# Designing a minibinder for the CRISPR protein Csm2

The target is the bacterial CRISPR system Cms protein Csm2.

Target sequence: MPRTDRANIQSVIAEIGNLQRMSELDIKKFAQEGGLADQVVQAIGTASLKPTQLRKVFHTLKGIQQKVKQQPDDPFDSTDLLKLMPTLAYAVGRELIPKEFYQLLREVFAPSRLQTNADFLRAFDFVEAILAYHKYRSRREEGQS

Starting binder sequence: SEGEEWLAEQRDIFIGERKEIIVAIKTDVKKARKKLEDLKLFLEAVEFFPGSAKFIKEANEQVKILDRAISLRESQ

Co-folded model of the target and the binder:
Amino acid sequence: MPRTDRANIQSVIAEIGNLQRMSELDIKKFAQEGGLADQVVQAIGTASLKPTQLRKVFHTLKGIQQKVKQQPDDPFDSTDLLKLMPTLAYAVGRELIPKEFYQLLREVFAPSRLQTNADFLRAFDFVEAILAYHKYRSRREEGQS
Amino acid sequence: SEGEEWLAEQRDIFIGERKEIIVAIKTDVKKARKKLEDLKLFLEAVEFFPGSAKFIKEANEQVKILDRAISLRESQ
């Protein structure tokens, strides 16, 4: 077991995997500096995950979020999300995104964890936080070089 | 339908990746093995989409053929 859990993406993947539903994920646990979203960015680094790839994922998720945000208690229709997953797997094979990031998203988007729209909305908030920390860490790295 | 069009696009991706693996078997077997494992990851993701069963069955048969070919090269 690695001794530096703060930057270990496998620790984040395991924590997501222990959830029965994504709505159980505490916002304070992932949104703060040093929280789960920031830990993902620190673990994979900003060089291995290009902003264009992360924005493509976010764009798809934003479209879904707009459809469902007014009906959080309704059952989640995963059709558009399921179409995204092979695109991500293909990107892993082309070395456009890290395999570990794909593994994380596979856990976050597991159908058993996305039973209602509220579950998806929490997953969306988590990915949005990852994008935000990716931008934040990218700017600091450029300023240090 | 929209679902059928999407599956056809996934089939086109599979066909292209299969061609690349076949070339790699002849030139760089370690690359061929990696590409086959990546292709399996892709198929795993497509398998969750409704209506994919026929495509996945056919693709997995081709994966078995590629796996055997790669294994023979690895043993040489």
């Amino acid at each position: 077991m690695p001794r530096t859990d703060r930057a270990n993406i496998q620790s984040v993947i395991a924590e997501i995997g222990n959830l029965q539903r994504m709505s159980e994920l505490d916002i304070k646990k992932f949104a703060q500096e040093g929280g789960l979203a920031d830990q993902v960015v620190q673990a994979i680094g900003t060089a291995s995950l290009k902003p264009t790839q992360l924005r493509k994922v976010f764009h798809t998720l934003k479209g879904i979020q707009q459809k469902v945000k007014q009906q959080p208690d309704d059952p989640f229709d995963s059709t558009d999300l399921l179409k995204l997953m092979p695109t991500l797997a293909y990107a892993v094979g082309r070395e456009l995104i890290p395999k570990e990031f794909y593994q994380l998203l596979r856990e976050v988007f597991a159908p058993s964890r996305l039973q209602t729209n509220a579950d998806f909305l929490r997953a969306f908030d988590f990915v949005e936080a990852i994008l935000a920390y990716h931008k934040y860490r990218s700017r600091r790295e450029e300023g240090q070089s | 339908s929209e679902g059928e069009e999407w599956l056809a696009e996934q089939r086109d991706i599979f066909i292209g990746e299969r061609k690349e693996i076949i070339v790699a078997i002849k030139t760089d077997v370690k690359k061929a093995r990696k590409k086959l494992e990546d292709l399996k990851l892709f198929l795993e993701a497509v398998e969750f989409f409704p209506g994919s069963a026929k495509f996945i069955k056919e693709a997995n048969e081709q994966v078995k053929i590629l796996d055997r070919a790669i294994s023979l090269r690895e043993s040489q």

All structures and binding outcomes here are computed, and none has been measured.

## 1. Glu17→Asn, Ala45→Glu and Val46→Leu

With the starting binder as the reference, what follows from Glu17→Asn in helix 1, plus Ala45→Glu and Val46→Leu in helix 2?

Prediction: Affinity is expected to fall sharply. In the reference, binder Glu17 lies against target Tyr90 and forms a salt bridge with target Arg94. Binder Ala45 and Val46 cover target Pro86, with Ala45 also meeting target Met85. The new design cannot be placed reliably, and the three effects cannot be separated.

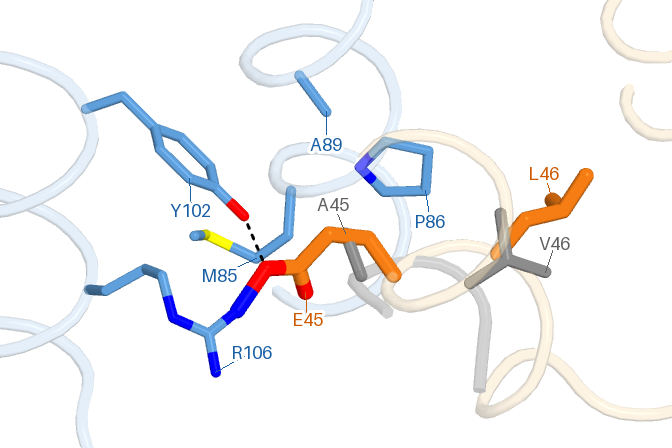
Ala45→Glu and Val46→Leu are shown with old side chains gray, new ones orange, and target Met85, Pro86, Tyr102 and Arg106 blue. The close-ups each come from a single predicted structure, whose polar contacts are dashed; some don't hold up in repeat predictions, and the text doesn't count them.

## 2. Glu44→Trp and Ala45→Ser

How does helix 2 respond to Glu44→Trp and Ala45→Ser?

Prediction: The design scores about level with the reference, which stays. Tryptophan trades a salt bridge to target Arg106 for packing against target Tyr102, Gln103 and Arg106, and serine adds a backbone hydrogen bond to that tyrosine. However, binder Ile13 and Glu17 lose their contacts, so gains along helix 2 may be offset along helix 1.

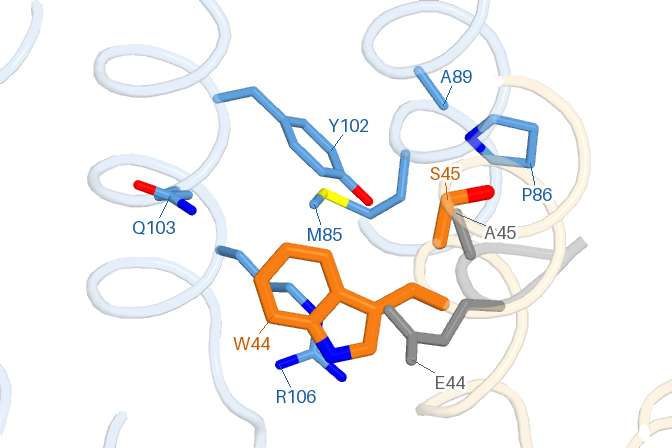
Glu44→Trp and Ala45→Ser appear with target Met85, Pro86, Tyr102, Gln103 and Arg106.

## 3. Trp6→Tyr, Ile13→Leu and Phe42→Thr

What happens with Trp6→Tyr and Ile13→Leu in helix 1, and Phe42→Thr in helix 2?

Prediction: This design scores far below the reference and has no dependable pose. Binder Trp6 rests on target Lys83 and Pro86, binder Ile13 on target Tyr90, and binder Phe42 spans the proline and tyrosine. Reshaping so much of this nonpolar surface at once may spoil the fit.

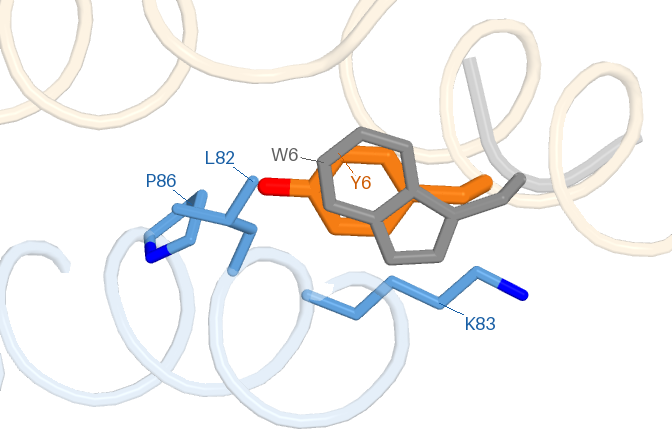
Trp6→Tyr is laid onto the earlier design's pose beside target Leu82, Lys83 and Pro86.

## 4. Phe42→Met

What does Phe42→Met do on its own?

Prediction: Computed affinity falls steeply. The binder's phenylalanine lies against the rings of target Pro86 and Tyr90, whereas the methionine design finds no convincing position. Both side chains are nonpolar, which suggests that shape matters here beyond hydrophobicity.

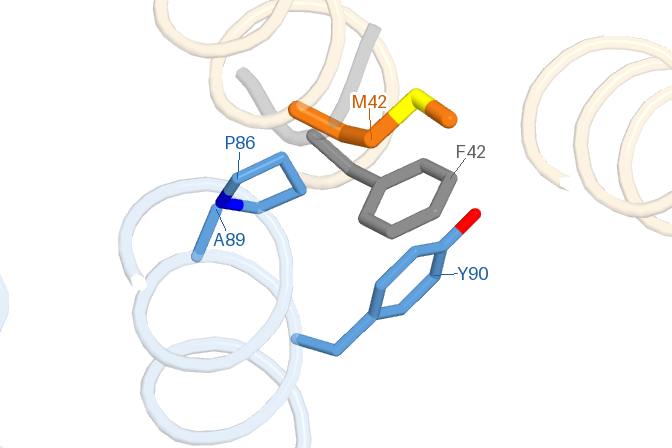
Phe42→Met is shown with target Pro86, Ala89 and Tyr90.

## 5. Glu20→Asp, Phe42→His and Glu44→Gln

How do Glu20→Asp in helix 1 and Phe42→His and Glu44→Gln in helix 2 fare together?

Prediction: The design scores below the reference. Binder Glu20 and Glu44 originally form salt bridges with target Arg94 and Arg106, respectively. Aspartate has less reach, glutamine has no charge, and histidine makes the ring facing target Pro86 and Tyr90 more polar. Any could contribute, but the pose is too uncertain to tell.

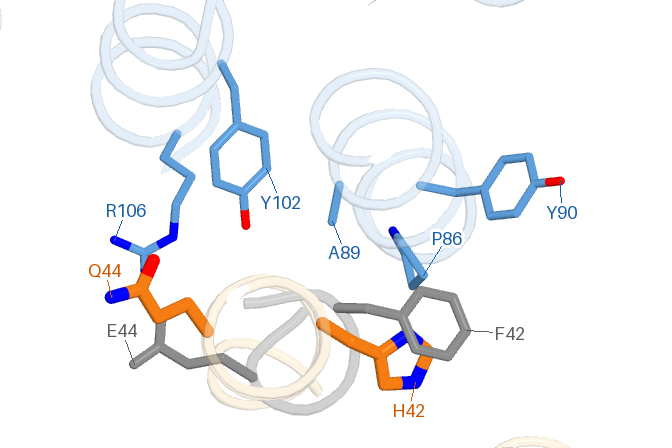
Phe42→His and Glu44→Gln appear with target Pro86, Tyr90, Tyr102 and Arg106.

## 6. Glu17→Asp

What comes of shortening a helix 1 acid with Glu17→Asp?

Prediction: There is a large fall in predicted affinity, and no trustworthy pose emerges. The charge is unchanged, so glutamate's extra length is probably what lets it lie along target Tyr90 while reaching target Arg94. The similarly short asparagine in design 1 fits that reading.

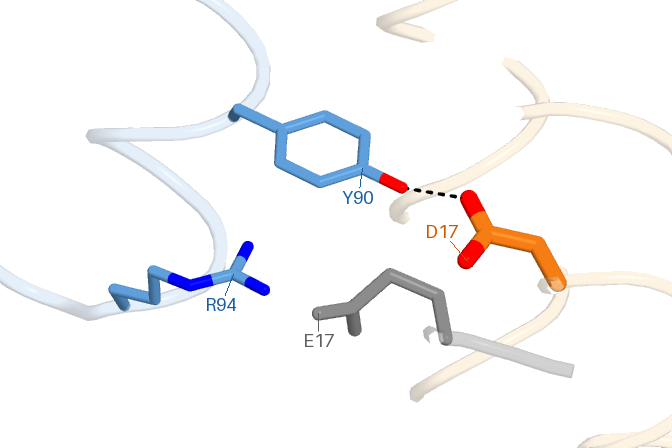
Glu17→Asp is shown beside target Tyr90 and Arg94.

## 7. Pro50→Val

How does Pro50→Val, in the loop after helix 2, affect the binder?

Prediction: The design lands far below the reference, with its placement unresolved. Binder Pro50 only grazes target Leu82, so contacts do not explain the loss. Proline restricts the backbone and may hold the loop in a useful shape.

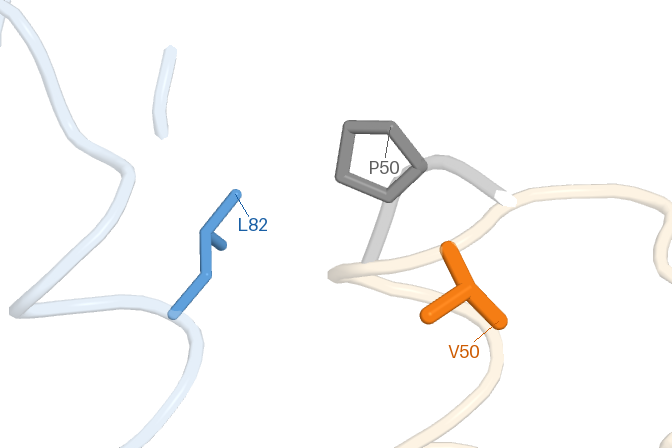
Pro50→Val is laid onto the earlier design's pose near target Leu82.

## 8. Asp38→Asn and Ala45→Glu

What is the effect of Asp38→Asn and Ala45→Glu, both in helix 2?

Prediction: Modelled affinity rises, and this design becomes the reference. Binder Asn38 sits against target Gly93, as aspartate does. Binder Glu45 keeps alanine's contacts with target Met85 and Pro86, adds packing and a hydrogen bond to target Tyr102, and takes over from binder Glu44 in pairing with target Arg106. Binder Leu41 loses target Val92.

Glutamate's nonpolar stem and charged tip seem to suit this spot, but neither mutation is tested alone, and Ala45→Glu also appears in the low-scoring design 1.

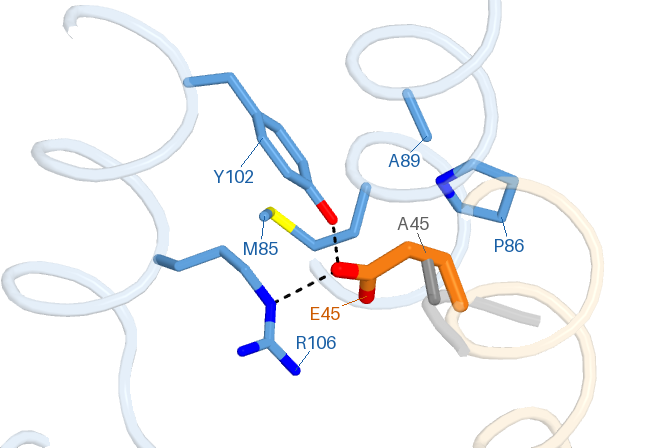
Ala45→Glu appears with target Met85, Pro86, Ala89, Tyr102 and Arg106.

## 9. Glu2→Met

What does Glu2→Met do near the start of helix 1?

Prediction: It scores below the new reference. Binder Glu2 makes only glancing contact with target Lys83, and methionine finds no lasting partner. Losing a loose attraction between opposite charges is a plausible cause.

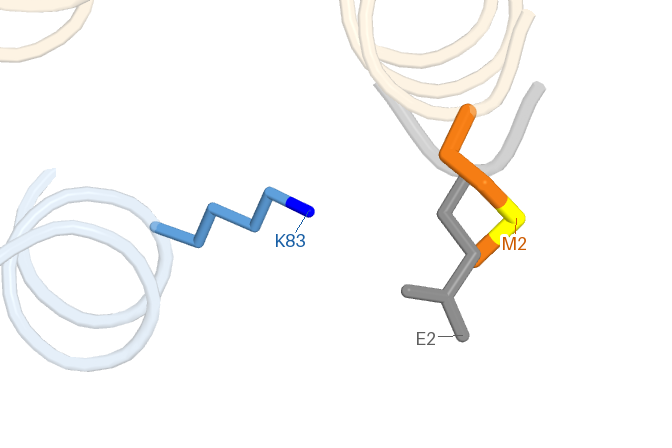
Glu2→Met is shown with target Lys83.

## 10. Trp6→Glu and Glu45→Trp

What if helices 1 and 2 exchange side chains through Trp6→Glu and Glu45→Trp?

Prediction: Computed affinity falls a long way, and the binding position becomes uncertain. The swap removes the ring covering target Lys83 and Pro86, along with the acid engaging target Tyr102 and Arg106. Either loss could matter.

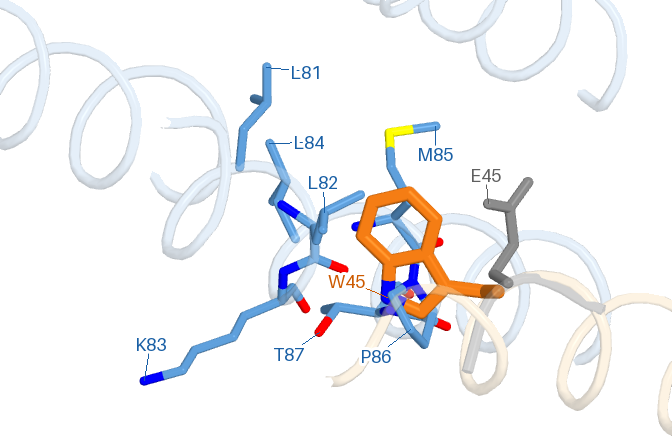
Glu45→Trp is laid onto the earlier design's pose with target residues Leu81 through Thr87.

## 11. Phe48→Lys

How does the binder fare with Phe48→Lys at the end of helix 2?

Prediction: The design scores far above the reference and replaces it. Both side chains merely brush target Leu82 and Arg106, and binder Glu45 loses its salt bridge to that arginine, so the contacts leave the gain unexplained. Lysine may suit a partly exposed edge better than a nonpolar ring does.

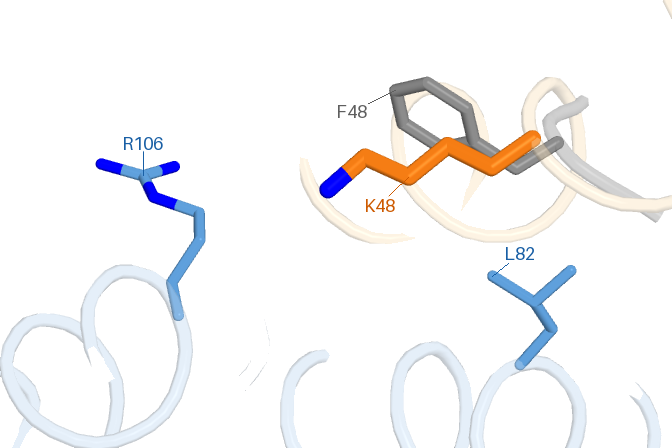
Phe48→Lys appears beside target Leu82 and Arg106.

## 12. Glu61→Arg

What follows from reversing a helix 3 charge with Glu61→Arg?

Prediction: Expected affinity is essentially unchanged, and the mutation is not kept. Neither side chain stays in contact with the target, which probably explains the indifference.

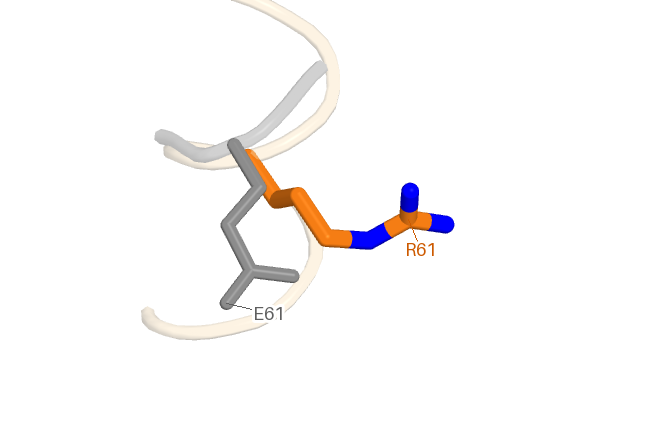
Glu61→Arg is shown with no target residue close enough to draw.

## 13. Glu5→Arg, Glu9→Gln and Phe42→Ala

What happens when Glu5→Arg and Glu9→Gln in helix 1 accompany Phe42→Ala in helix 2?

Prediction: Modelled affinity rises, and all three mutations pass into the reference. Binder positions 5 and 9 have no stable target contact before or after. Phe42 meets target Pro86 in the outgoing reference, while Ala42 meets target Tyr90.

Binder Leu39 now also reaches that tyrosine, binder Asn38 hydrogen-bonds to the backbone of target Ala89, and binder Glu2 pairs with target Lys83. The salt bridge from binder Glu20 to target Arg94 disappears. Alanine may let helix 2 settle differently, although the helix 1 charge changes could also contribute.

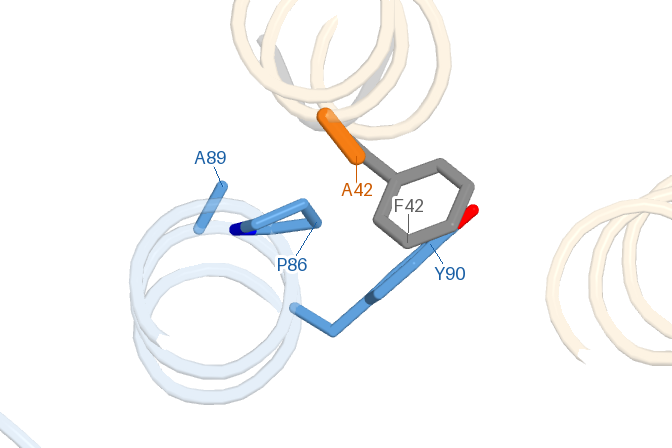
Phe42→Ala is shown with target Pro86, Ala89 and Tyr90.

## 14. Ala42→Leu

How does Ala42→Leu alone compare with this reference?

Prediction: It scores far below. Leucine contacts target Pro86 instead of Tyr90. Binder Asn38 and Leu41 lose target Ala89, and binder Leu39 loses target Tyr90, though binder Glu20 regains its salt bridge. This reverses much of the previous rearrangement, suggesting that leucine obstructs the fit alanine permits.

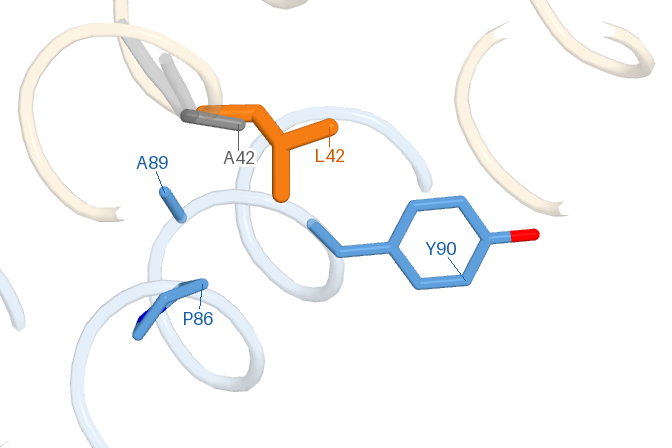
Ala42→Leu appears with target Pro86, Ala89 and Tyr90.

## 15. Phe49→Tyr

What does adding a hydroxyl through Phe49→Tyr do in the binder's loop?

Prediction: Computed affinity holds about steady, and the reference keeps phenylalanine. Either ring rests against target Thr79 and Lys83, so the hydroxyl appears to add little.

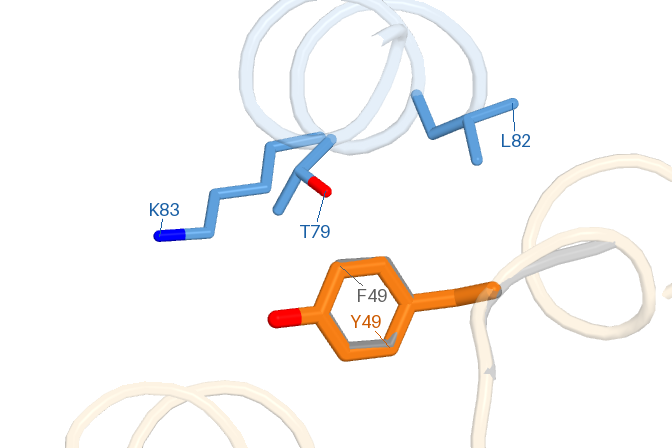
Phe49→Tyr is shown beside target Thr79, Leu82 and Lys83.

## 16. Lys35→Leu, Ala42→Gly and Phe49→Leu

What results from Lys35→Leu and Ala42→Gly in helix 2, with Phe49→Leu in the loop?

Prediction: Expected affinity falls sharply. Binder Leu35 just skims target Gly93, where lysine has no regular partner. Binder Gly42 only grazes the target Tyr90 that alanine packs against, and binder Leu49 trades target Thr79 for Leu82. The hydrogen bond from binder Asn38 is also lost. Glycine may offer too little surface and loosen the helix, but its share of the fall is unknown.

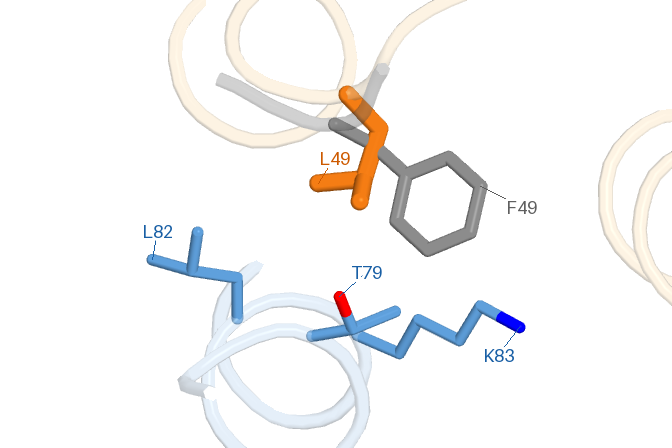
Phe49→Leu appears with target Thr79, Leu82 and Lys83.

## 17. Ala42→His and Val46→Leu

How does helix 2 take Ala42→His together with Val46→Leu?

Prediction: The pair scores far below the reference. Histidine contacts target Pro86 and Tyr90, and leucine keeps valine's contact with the proline. Despite some gains elsewhere, binder Asn38 loses its hydrogen bond to target Ala89, and binder Leu39 leaves target Tyr90. The resemblance to design 14 suggests crowding at position 42, though Leu46 may contribute.

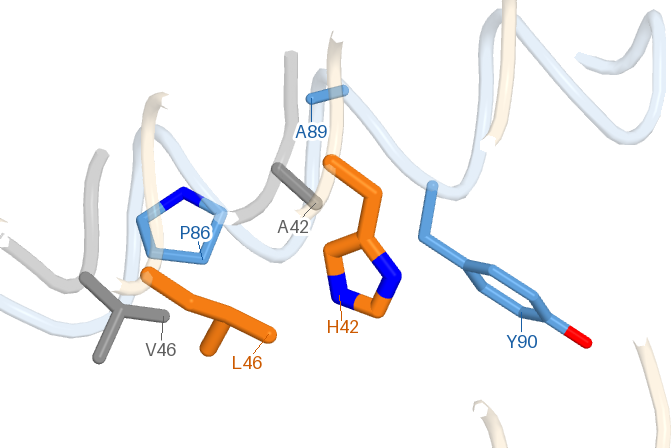
Ala42→His and Val46→Leu are shown with target Pro86, Ala89 and Tyr90.

## What Csm2 wants from a binder

Design 13 is the best overall, with a confidently modelled interface and predicted affinity far above the start. It carries Glu5→Arg, Glu9→Gln, Asp38→Asn, Phe42→Ala, Ala45→Glu and Phe48→Lys.

Final binder sequence: SEGERWLAQQRDIFIGERKEIIVAIKTDVKKARKKLENLKLALEEVEKFPGSAKFIKEANEQVKILDRAISLRESQ

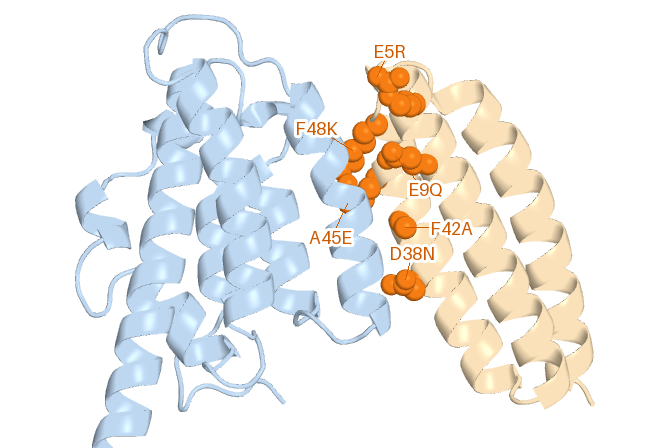
The final complex shows the target in pale blue and the binder in pale orange, with side chains that differ from the start as orange spheres.

The predictions favor nonpolar cover along the target helix bearing Pro86 and Tyr90. Binder Trp6 and Val46 cover the proline, while binder Ile13, Leu39 and Ala42 meet the tyrosine. Binder Leu41 lies against target Ala89 and Tyr102, and either phenylalanine or tyrosine at binder position 49 suits target Thr79 and Lys83.

Around this patch, they favor glutamates at binder positions 2, 17 and 45, facing target Lys83, Arg94 and Arg106. The last of these salt bridges, absent in design 11, is present in the final model. Binder Lys34 pairs with target Glu95, and binder Asn38 bonds to the target backbone. At binder position 48, lysine is strongly preferred to phenylalanine, despite the like charge of nearby target Arg106.

Binder position 42 appears especially selective. Phenylalanine serves in the earlier references and alanine in the final one, while methionine and leucine, respectively, are costly replacements. Threonine, histidine and glycine appear there only in combinations that score lower. The predictions also advise against shortening binder Glu17, replacing Glu2 with methionine, or exchanging the loop's Pro50 for valine.